Q: What is the target, and where does the binder sit?

A: It is a group 1 truncated hemoglobin from Halobacteria. The binder, a 70-residue minibinder with two helices, lies against a mostly helical site rich in hydrophobic side chains.

Q: The target sequence is: MASQSIFERIGGRDAVDAVVSDFYDRVLDDPVLEPYFEATDMDQLRSHQAQFISAVAGGPVDYDGDDMQTAHEGMGITEDAFANVATHLEAALRENGVPDDDVEAILTEVAAMEDDIVEA

The starting binder is: MNKKQAGLQILIAKAIYILYEILNRERLREFKKETDDEEEYEEFKEEYKKRMKNAKYAMLSQIKWILSQL

How should I read each step?

A: All structures and changes in binding here are computed, not measured. Each step makes substitutions in the parent, the best binder so far, and is compared with it.

Q: Does changing leucine 8 to isoleucine and arginine 27 to glutamate strengthen or weaken the complex?

A: It is predicted to do neither, so the parent stays. Binder Ile8 keeps target Tyr36 and trades Phe37 for Ala81. Binder position 27 leaves target Ser5 and Phe7 for a salt bridge with Arg13.

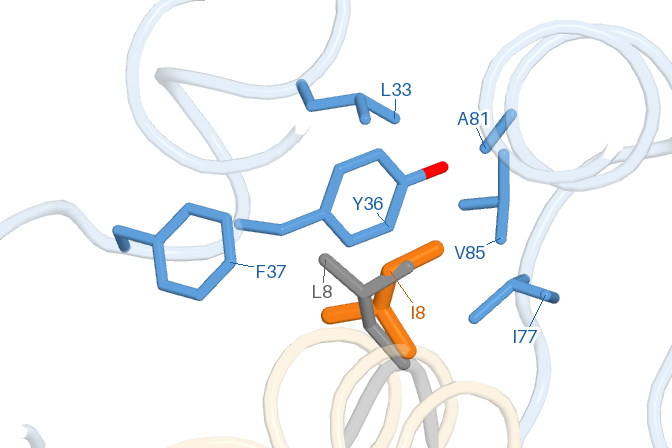
Leucine 8 to isoleucine, with the old side chain gray, the new one orange, and target residues including Tyr36 and Phe37 blue. These views use one predicted model apiece and draw its polar contacts as dashes; the discussion ignores those that don't recur across predictions.

Q: Would glutamine 5 to tyrosine, leucine 23 to histidine, methionine 59 to glutamine and leucine 67 to phenylalanine disrupt binding?

A: No, predicted binding looks undisturbed, and the parent stays. Binder Tyr5 hydrogen-bonds to the target backbone at Pro35 instead of Tyr36 and Glu38. Binder His23 and Phe67 reach target Glu8 and His72, respectively, without net benefit.

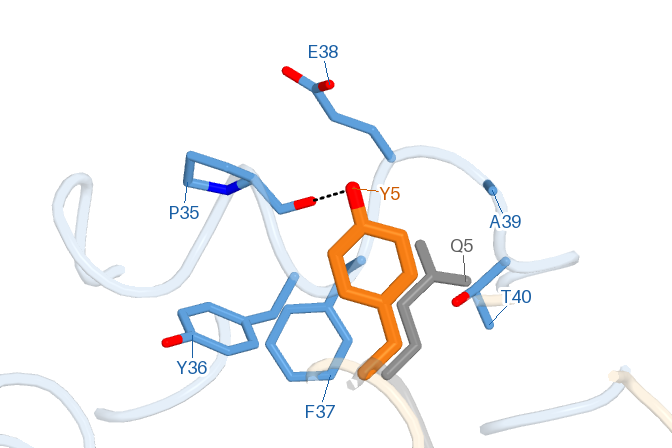
Glutamine 5 to tyrosine, beside target Pro35, Tyr36 and Glu38.

Q: True or false: asparagine 2 to serine, glutamine 9 to leucine, alanine 58 to isoleucine and glutamine 62 to asparagine would boost affinity.

A: False; predicted affinity goes down. Binder Ala58 sits against target Phe52, Ala55 and Val56, where isoleucine might crowd, but the variant cannot be placed reliably enough to tell.

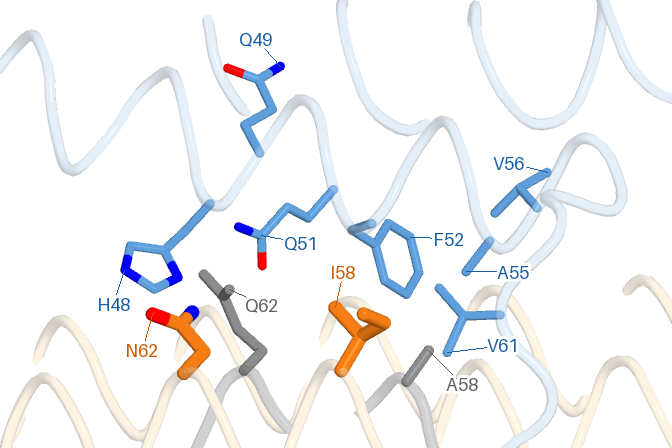
Alanine 58 to isoleucine and glutamine 62 to asparagine, near target Phe52 and Val56.

Q: Do lysine 4 to leucine and glutamine 62 to tyrosine strengthen or weaken the complex?

A: They weaken it in the prediction. The parent's Lys4 touches target Tyr36 and Gly76, and its Gln62 touches target Phe52. The variant's placement is uncertain, leaving the cause open.

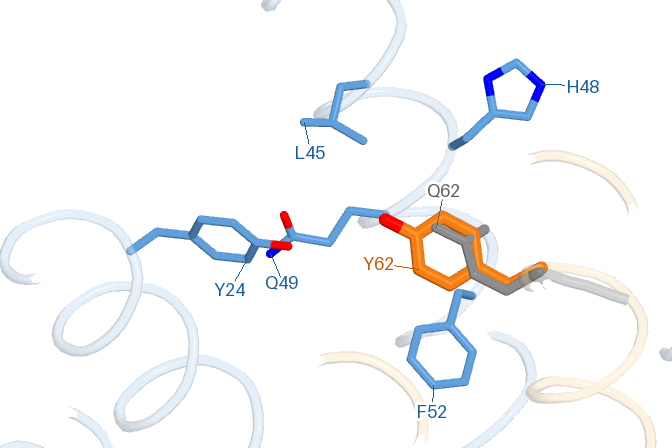
Glutamine 62 to tyrosine, near target His48 and Phe52.

Q: Would glycine 7 to glutamate, lysine 14 to glutamate, leucine 23 to phenylalanine and alanine 58 to isoleucine disrupt binding?

A: Yes, modelled binding suffers. The glutamates put negative charge against the target's hydrophobic Met75 and Met113, and binder Phe23 leaves target Ile6. Binder Ile58 features in a second loss, though never alone.

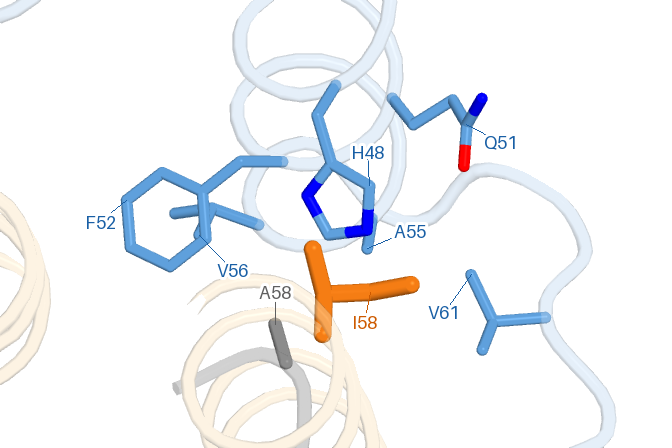
Alanine 58 to isoleucine, among target Gln51, Phe52, Ala55 and Val61.

Q: True or false: glutamine 9 to leucine alone would boost affinity.

A: False; computed affinity stays level. Binder Leu9 loses the hydrogen bond to target Gln49, keeps Leu45 and adds Phe37, so hydrophobic contact may offset the lost bond.

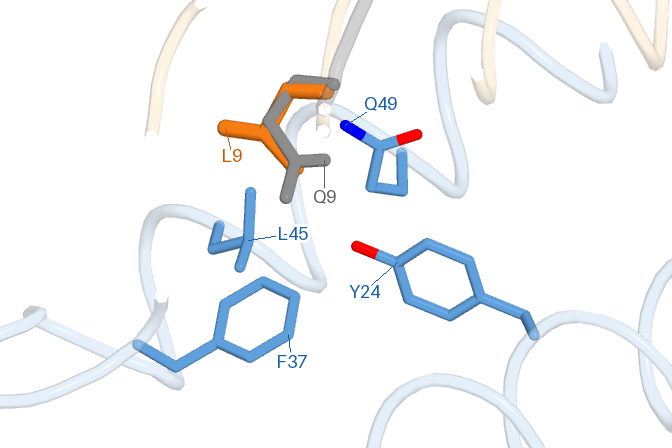
Glutamine 9 to leucine, with target Phe37, Leu45 and Gln49.

Q: Do lysine 3 to arginine and leucine 60 to methionine strengthen or weaken the complex?

A: Neither, by prediction. Binder Arg3 only grazes target Met75, where lysine rests more fully, while binder Met60 keeps target Tyr63 and adds Met68.

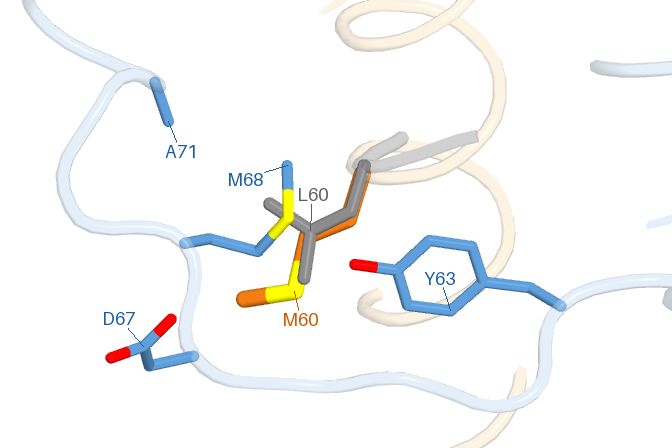
Leucine 60 to methionine, beside target Tyr63 and Met68.

Q: Would leucine 8 to glutamate, leucine 19 to histidine, asparagine 54 to glutamine and lysine 64 to phenylalanine disrupt binding?

A: Yes, predicted binding falls sharply, and no dependable arrangement emerges. Charging binder position 8 beside target Tyr36 and Phe37 could be costly, as could losing binder Lys64's salt bridge to target Asp64.

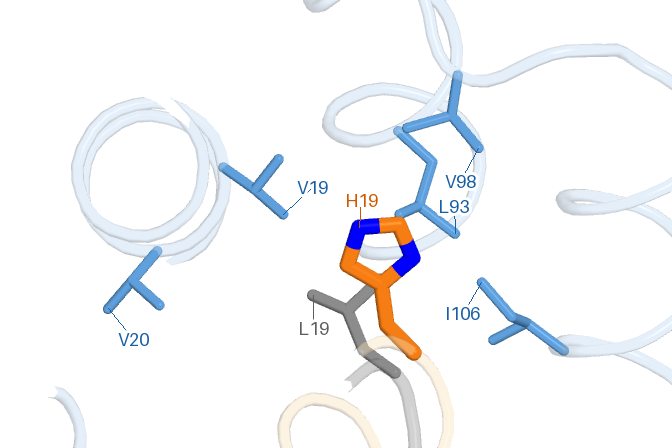
Leucine 19 to histidine, near target Val19, Leu93 and Ile106.

Q: True or false: arginine 25 to tyrosine and glutamine 62 to asparagine would boost affinity.

A: False; expected affinity holds level. Binder position 25 has no lasting contact either way. Binder Asn62 keeps target Phe52 and adds hydrogen bonds to His48 and Gln49, to no evident advantage.

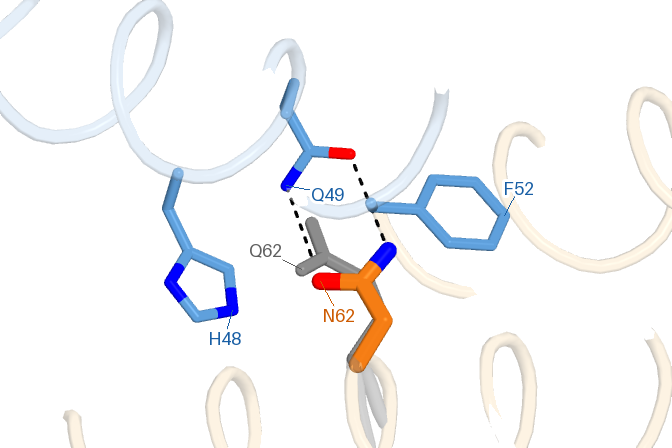
Glutamine 62 to asparagine, with target His48, Gln49 and Phe52.

Q: Does leucine 60 to methionine alone strengthen or weaken the complex?

A: Neither, as modelled, so the starting binder remains the parent. Both side chains lie against target Tyr63, and methionine's reach to Asp67 and Met68 seems to add little.

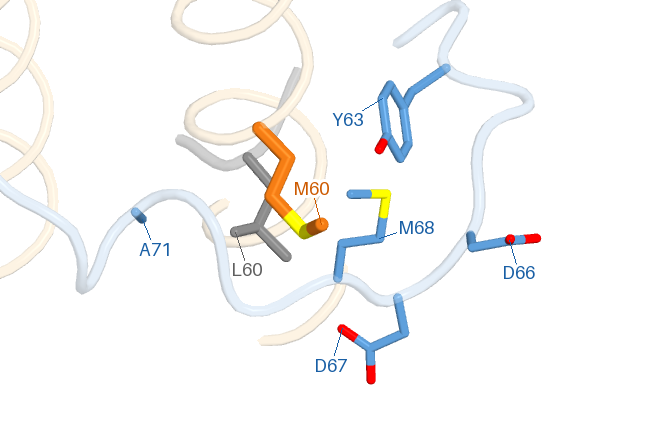
Leucine 60 to methionine, beside target Tyr63, Asp67 and Met68.

Q: Would isoleucine 16 to threonine disrupt binding?

A: No, it greatly enhances predicted binding, and this becomes the parent. Binder Ile16 touches target Val20, Phe23, Tyr24 and Phe52; threonine keeps only Val20 and Phe52. A smaller, more polar side chain may let the helix settle better. Consistent with that, binder Gln5 and Gln9 shift their hydrogen bonds to the backbone of target Pro35 and Tyr36.

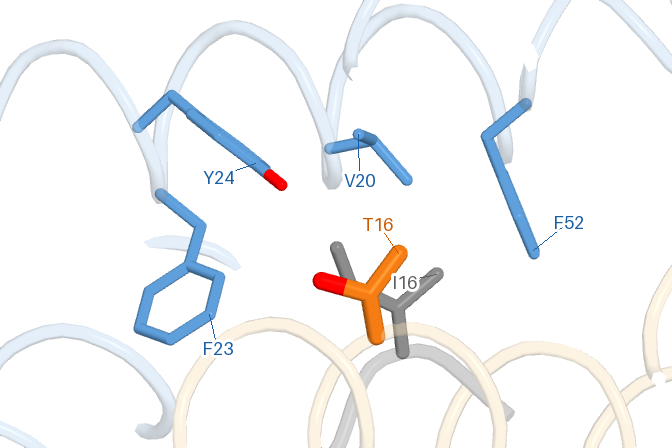
Isoleucine 16 to threonine, among target Val20, Phe23, Tyr24 and Phe52.

Q: True or false: lysine 3 to asparagine and glutamine 9 to phenylalanine would boost affinity.

A: False; predicted affinity drops steeply. Binder Phe9 cannot make glutamine's hydrogen bonds to target Tyr36 and Thr40, and binder Asn3 nearly loses target Met75. Leucine is tolerated at position 9 in the earlier parent, so ring bulk or the shifted bonding may matter.

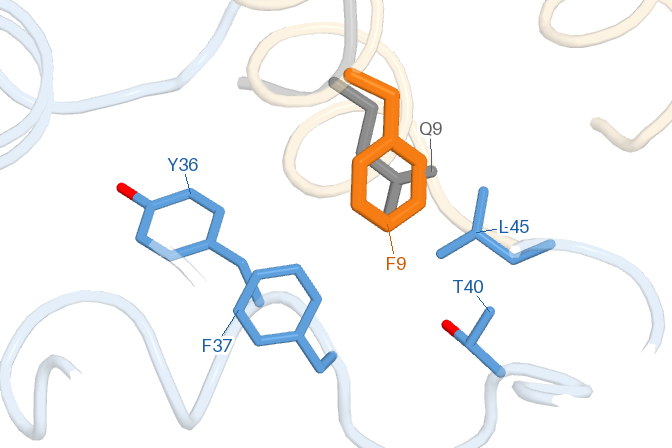
Glutamine 9 to phenylalanine, with target Tyr36, Phe37 and Thr40.

Q: Do methionine 1 to glutamate, glutamate 26 to aspartate, tyrosine 57 to leucine and glutamine 62 to asparagine strengthen or weaken the complex?

A: They are predicted to weaken it greatly. Binder Leu57 loses target Tyr63, and binder Gln9 loses its bond to target Tyr36. Yet binder Asp26 and Asn62 gain hydrogen bonds, so the contacts offer no clear explanation.

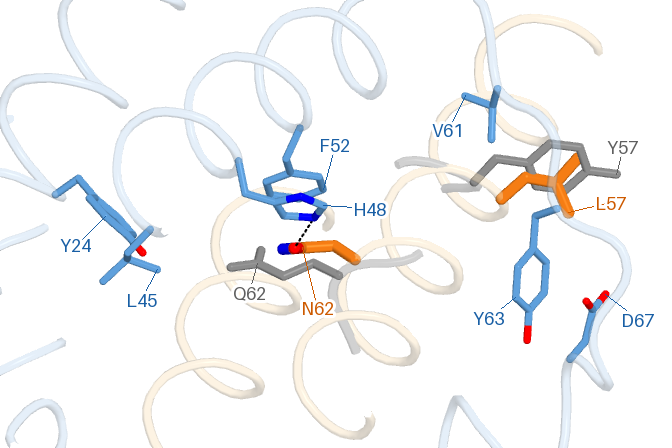
Glutamine 62 to asparagine and tyrosine 57 to leucine, near target His48, Val61 and Tyr63.

Q: Would tyrosine 20 to leucine and glutamate 26 to arginine disrupt binding?

A: No, computed binding improves, and both carry forward. Binder Leu20 keeps tyrosine's contacts with target Val16, Phe52 and Val56. Binder Arg26 replaces a like charge near target Asp102 with a salt bridge, a plausible cause, though it is not isolated.

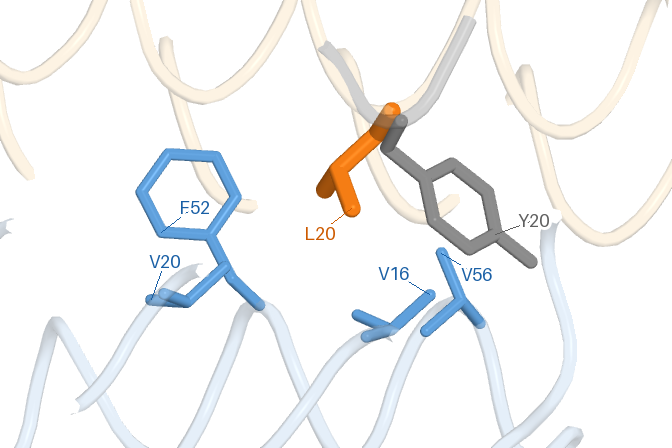
Tyrosine 20 to leucine, among target Val16, Phe52 and Val56.

Q: True or false: threonine 16 to asparagine, asparagine 24 to methionine, phenylalanine 44 to glutamine and serine 61 to asparagine would boost affinity.

A: True, predicted affinity goes up, and all four enter the parent. Binder Met24 gains the target's hydrophobic Ile6, Phe7 and Ile10. Binder Gln44 and Asn61 hydrogen-bond to the target backbone at Ile6 and Asp62, respectively, while binder Asn16 retains target Val20 and Phe52. The credit cannot be divided.

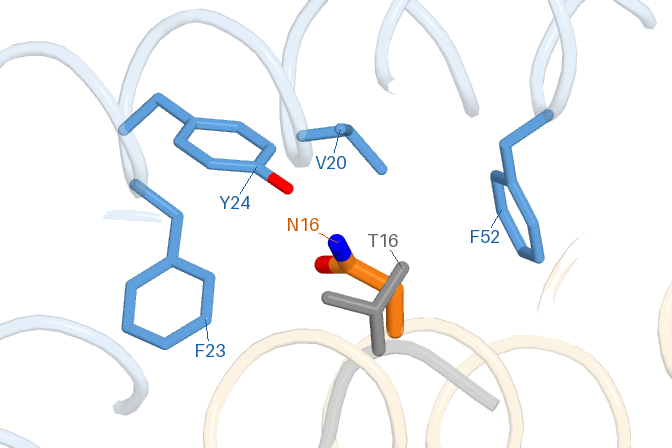
Threonine 16 to asparagine, beside target Val20 and Phe52.

Q: Does leucine 28 to glutamate strengthen or weaken the complex?

A: It weakens the modelled complex. Both side chains touch target Ile6, but a carboxylate probably makes a poor partner for that hydrocarbon, which cannot replace the water it displaces.

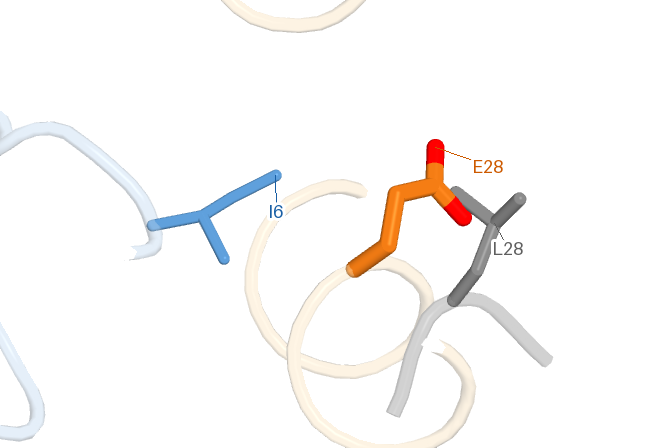
Leucine 28 to glutamate, beside target Ile6.

Q: Would tyrosine 57 to alanine disrupt binding?

A: No, predicted binding looks undisturbed, and the parent stays. Binder Ala57 keeps target Val61 but loses Asp62 and Tyr63, suggesting that the ring contributes little here.

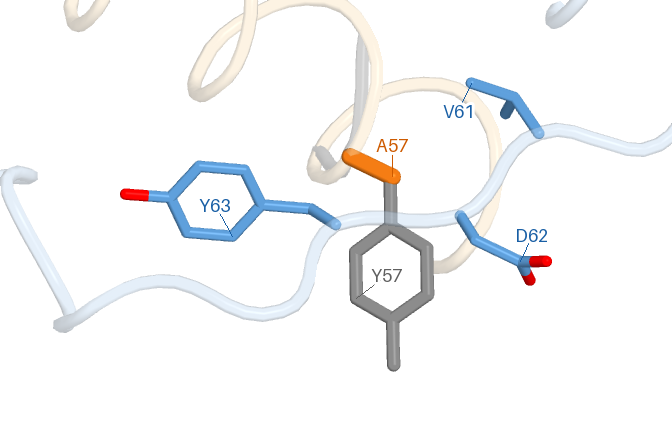
Tyrosine 57 to alanine, with target Val61, Asp62 and Tyr63.

Q: True or false: lysine 4 to glutamate and asparagine 16 to threonine would boost affinity.

A: False; computed affinity goes down. Binder Glu4 reverses the charge and loses the salt bridge to target Glu119. Binder Thr16 keeps target Val20 and Phe52, though either substitution could be responsible.

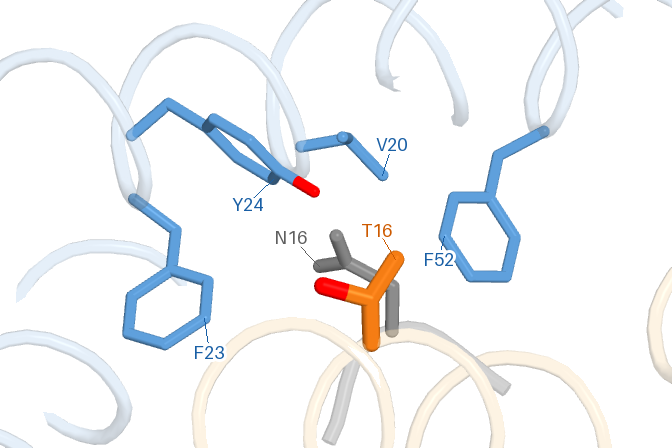
Asparagine 16 to threonine, beside target Val20 and Phe52.

Q: Do lysine 4 to alanine and leucine 67 to methionine strengthen or weaken the complex?

A: Neither, by prediction, so the parent stays. Binder position 67 moves from target Met68 to Glu73. Binder Ala4 also gives up the bridge to target Glu119, so the previous loss may owe more to the added negative charge or the threonine.

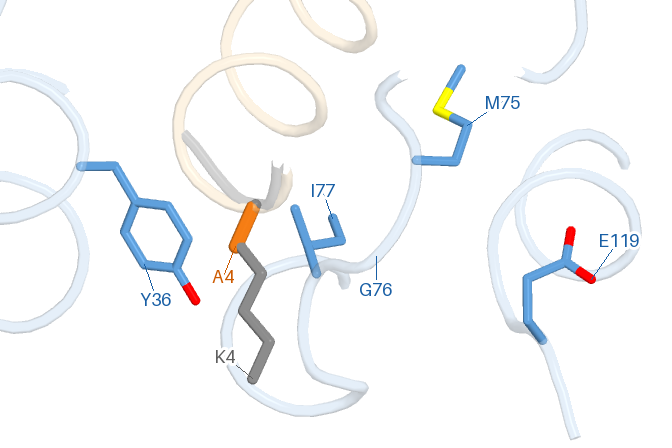
Lysine 4 to alanine, near target Tyr36, Gly76 and Glu119.

Q: Which design is best overall?

A: The one carrying isoleucine 16 to asparagine, tyrosine 20 to leucine, asparagine 24 to methionine, glutamate 26 to arginine, phenylalanine 44 to glutamine and serine 61 to asparagine. It is predicted to bind far better than the start, with a confidently modelled interface. Its sequence is: MNKKQAGLQILIAKANYILLEILMRRRLREFKKETDDEEEYEEQKEEYKKRMKNAKYAMLNQIKWILSQL

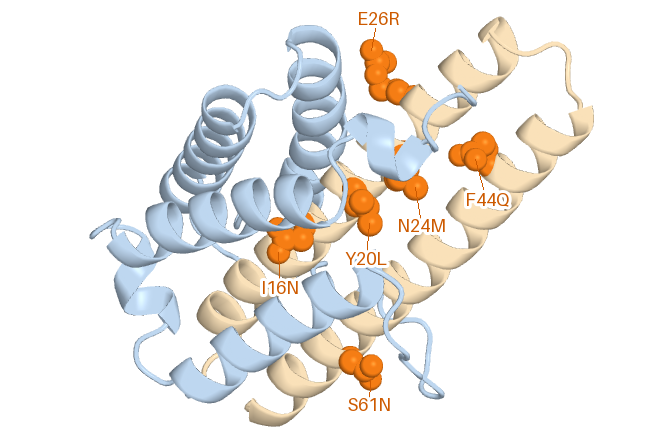
The whole final complex, with the target pale blue, the binder pale orange, and side chains that differ from the start as orange spheres.

Q: What does this target want from a binder?

A: The predictions favor a hydrophobic face on the first helix, with binder Leu8, Leu11, Ile12 and Ile18 covering target Tyr36, Phe82, Phe23 and Met113. Within it, binder position 16 does better modest in size and polar; threonine there gives the only gain traced to one substitution. Binder Gln5 and Gln9 supply hydrogen bonds to the target backbone.

Farther along, they favor nonpolar side chains at binder positions 24 and 28 against target Ile6, and a positive charge at binder position 26 facing target Asp102. On the second helix, they favor a small binder Ala58 against target Phe52 and amides at binder positions 44 and 61. Of these, only position 28 is tested alone. Binder positions 57 and 60 tolerate change.

The predictions argue against glutamate at binder position 28 and, less certainly, against acidic residues at 4, 7, 8, 14 and 26, aromatic rings at 9 and 62, and extra bulk at 58.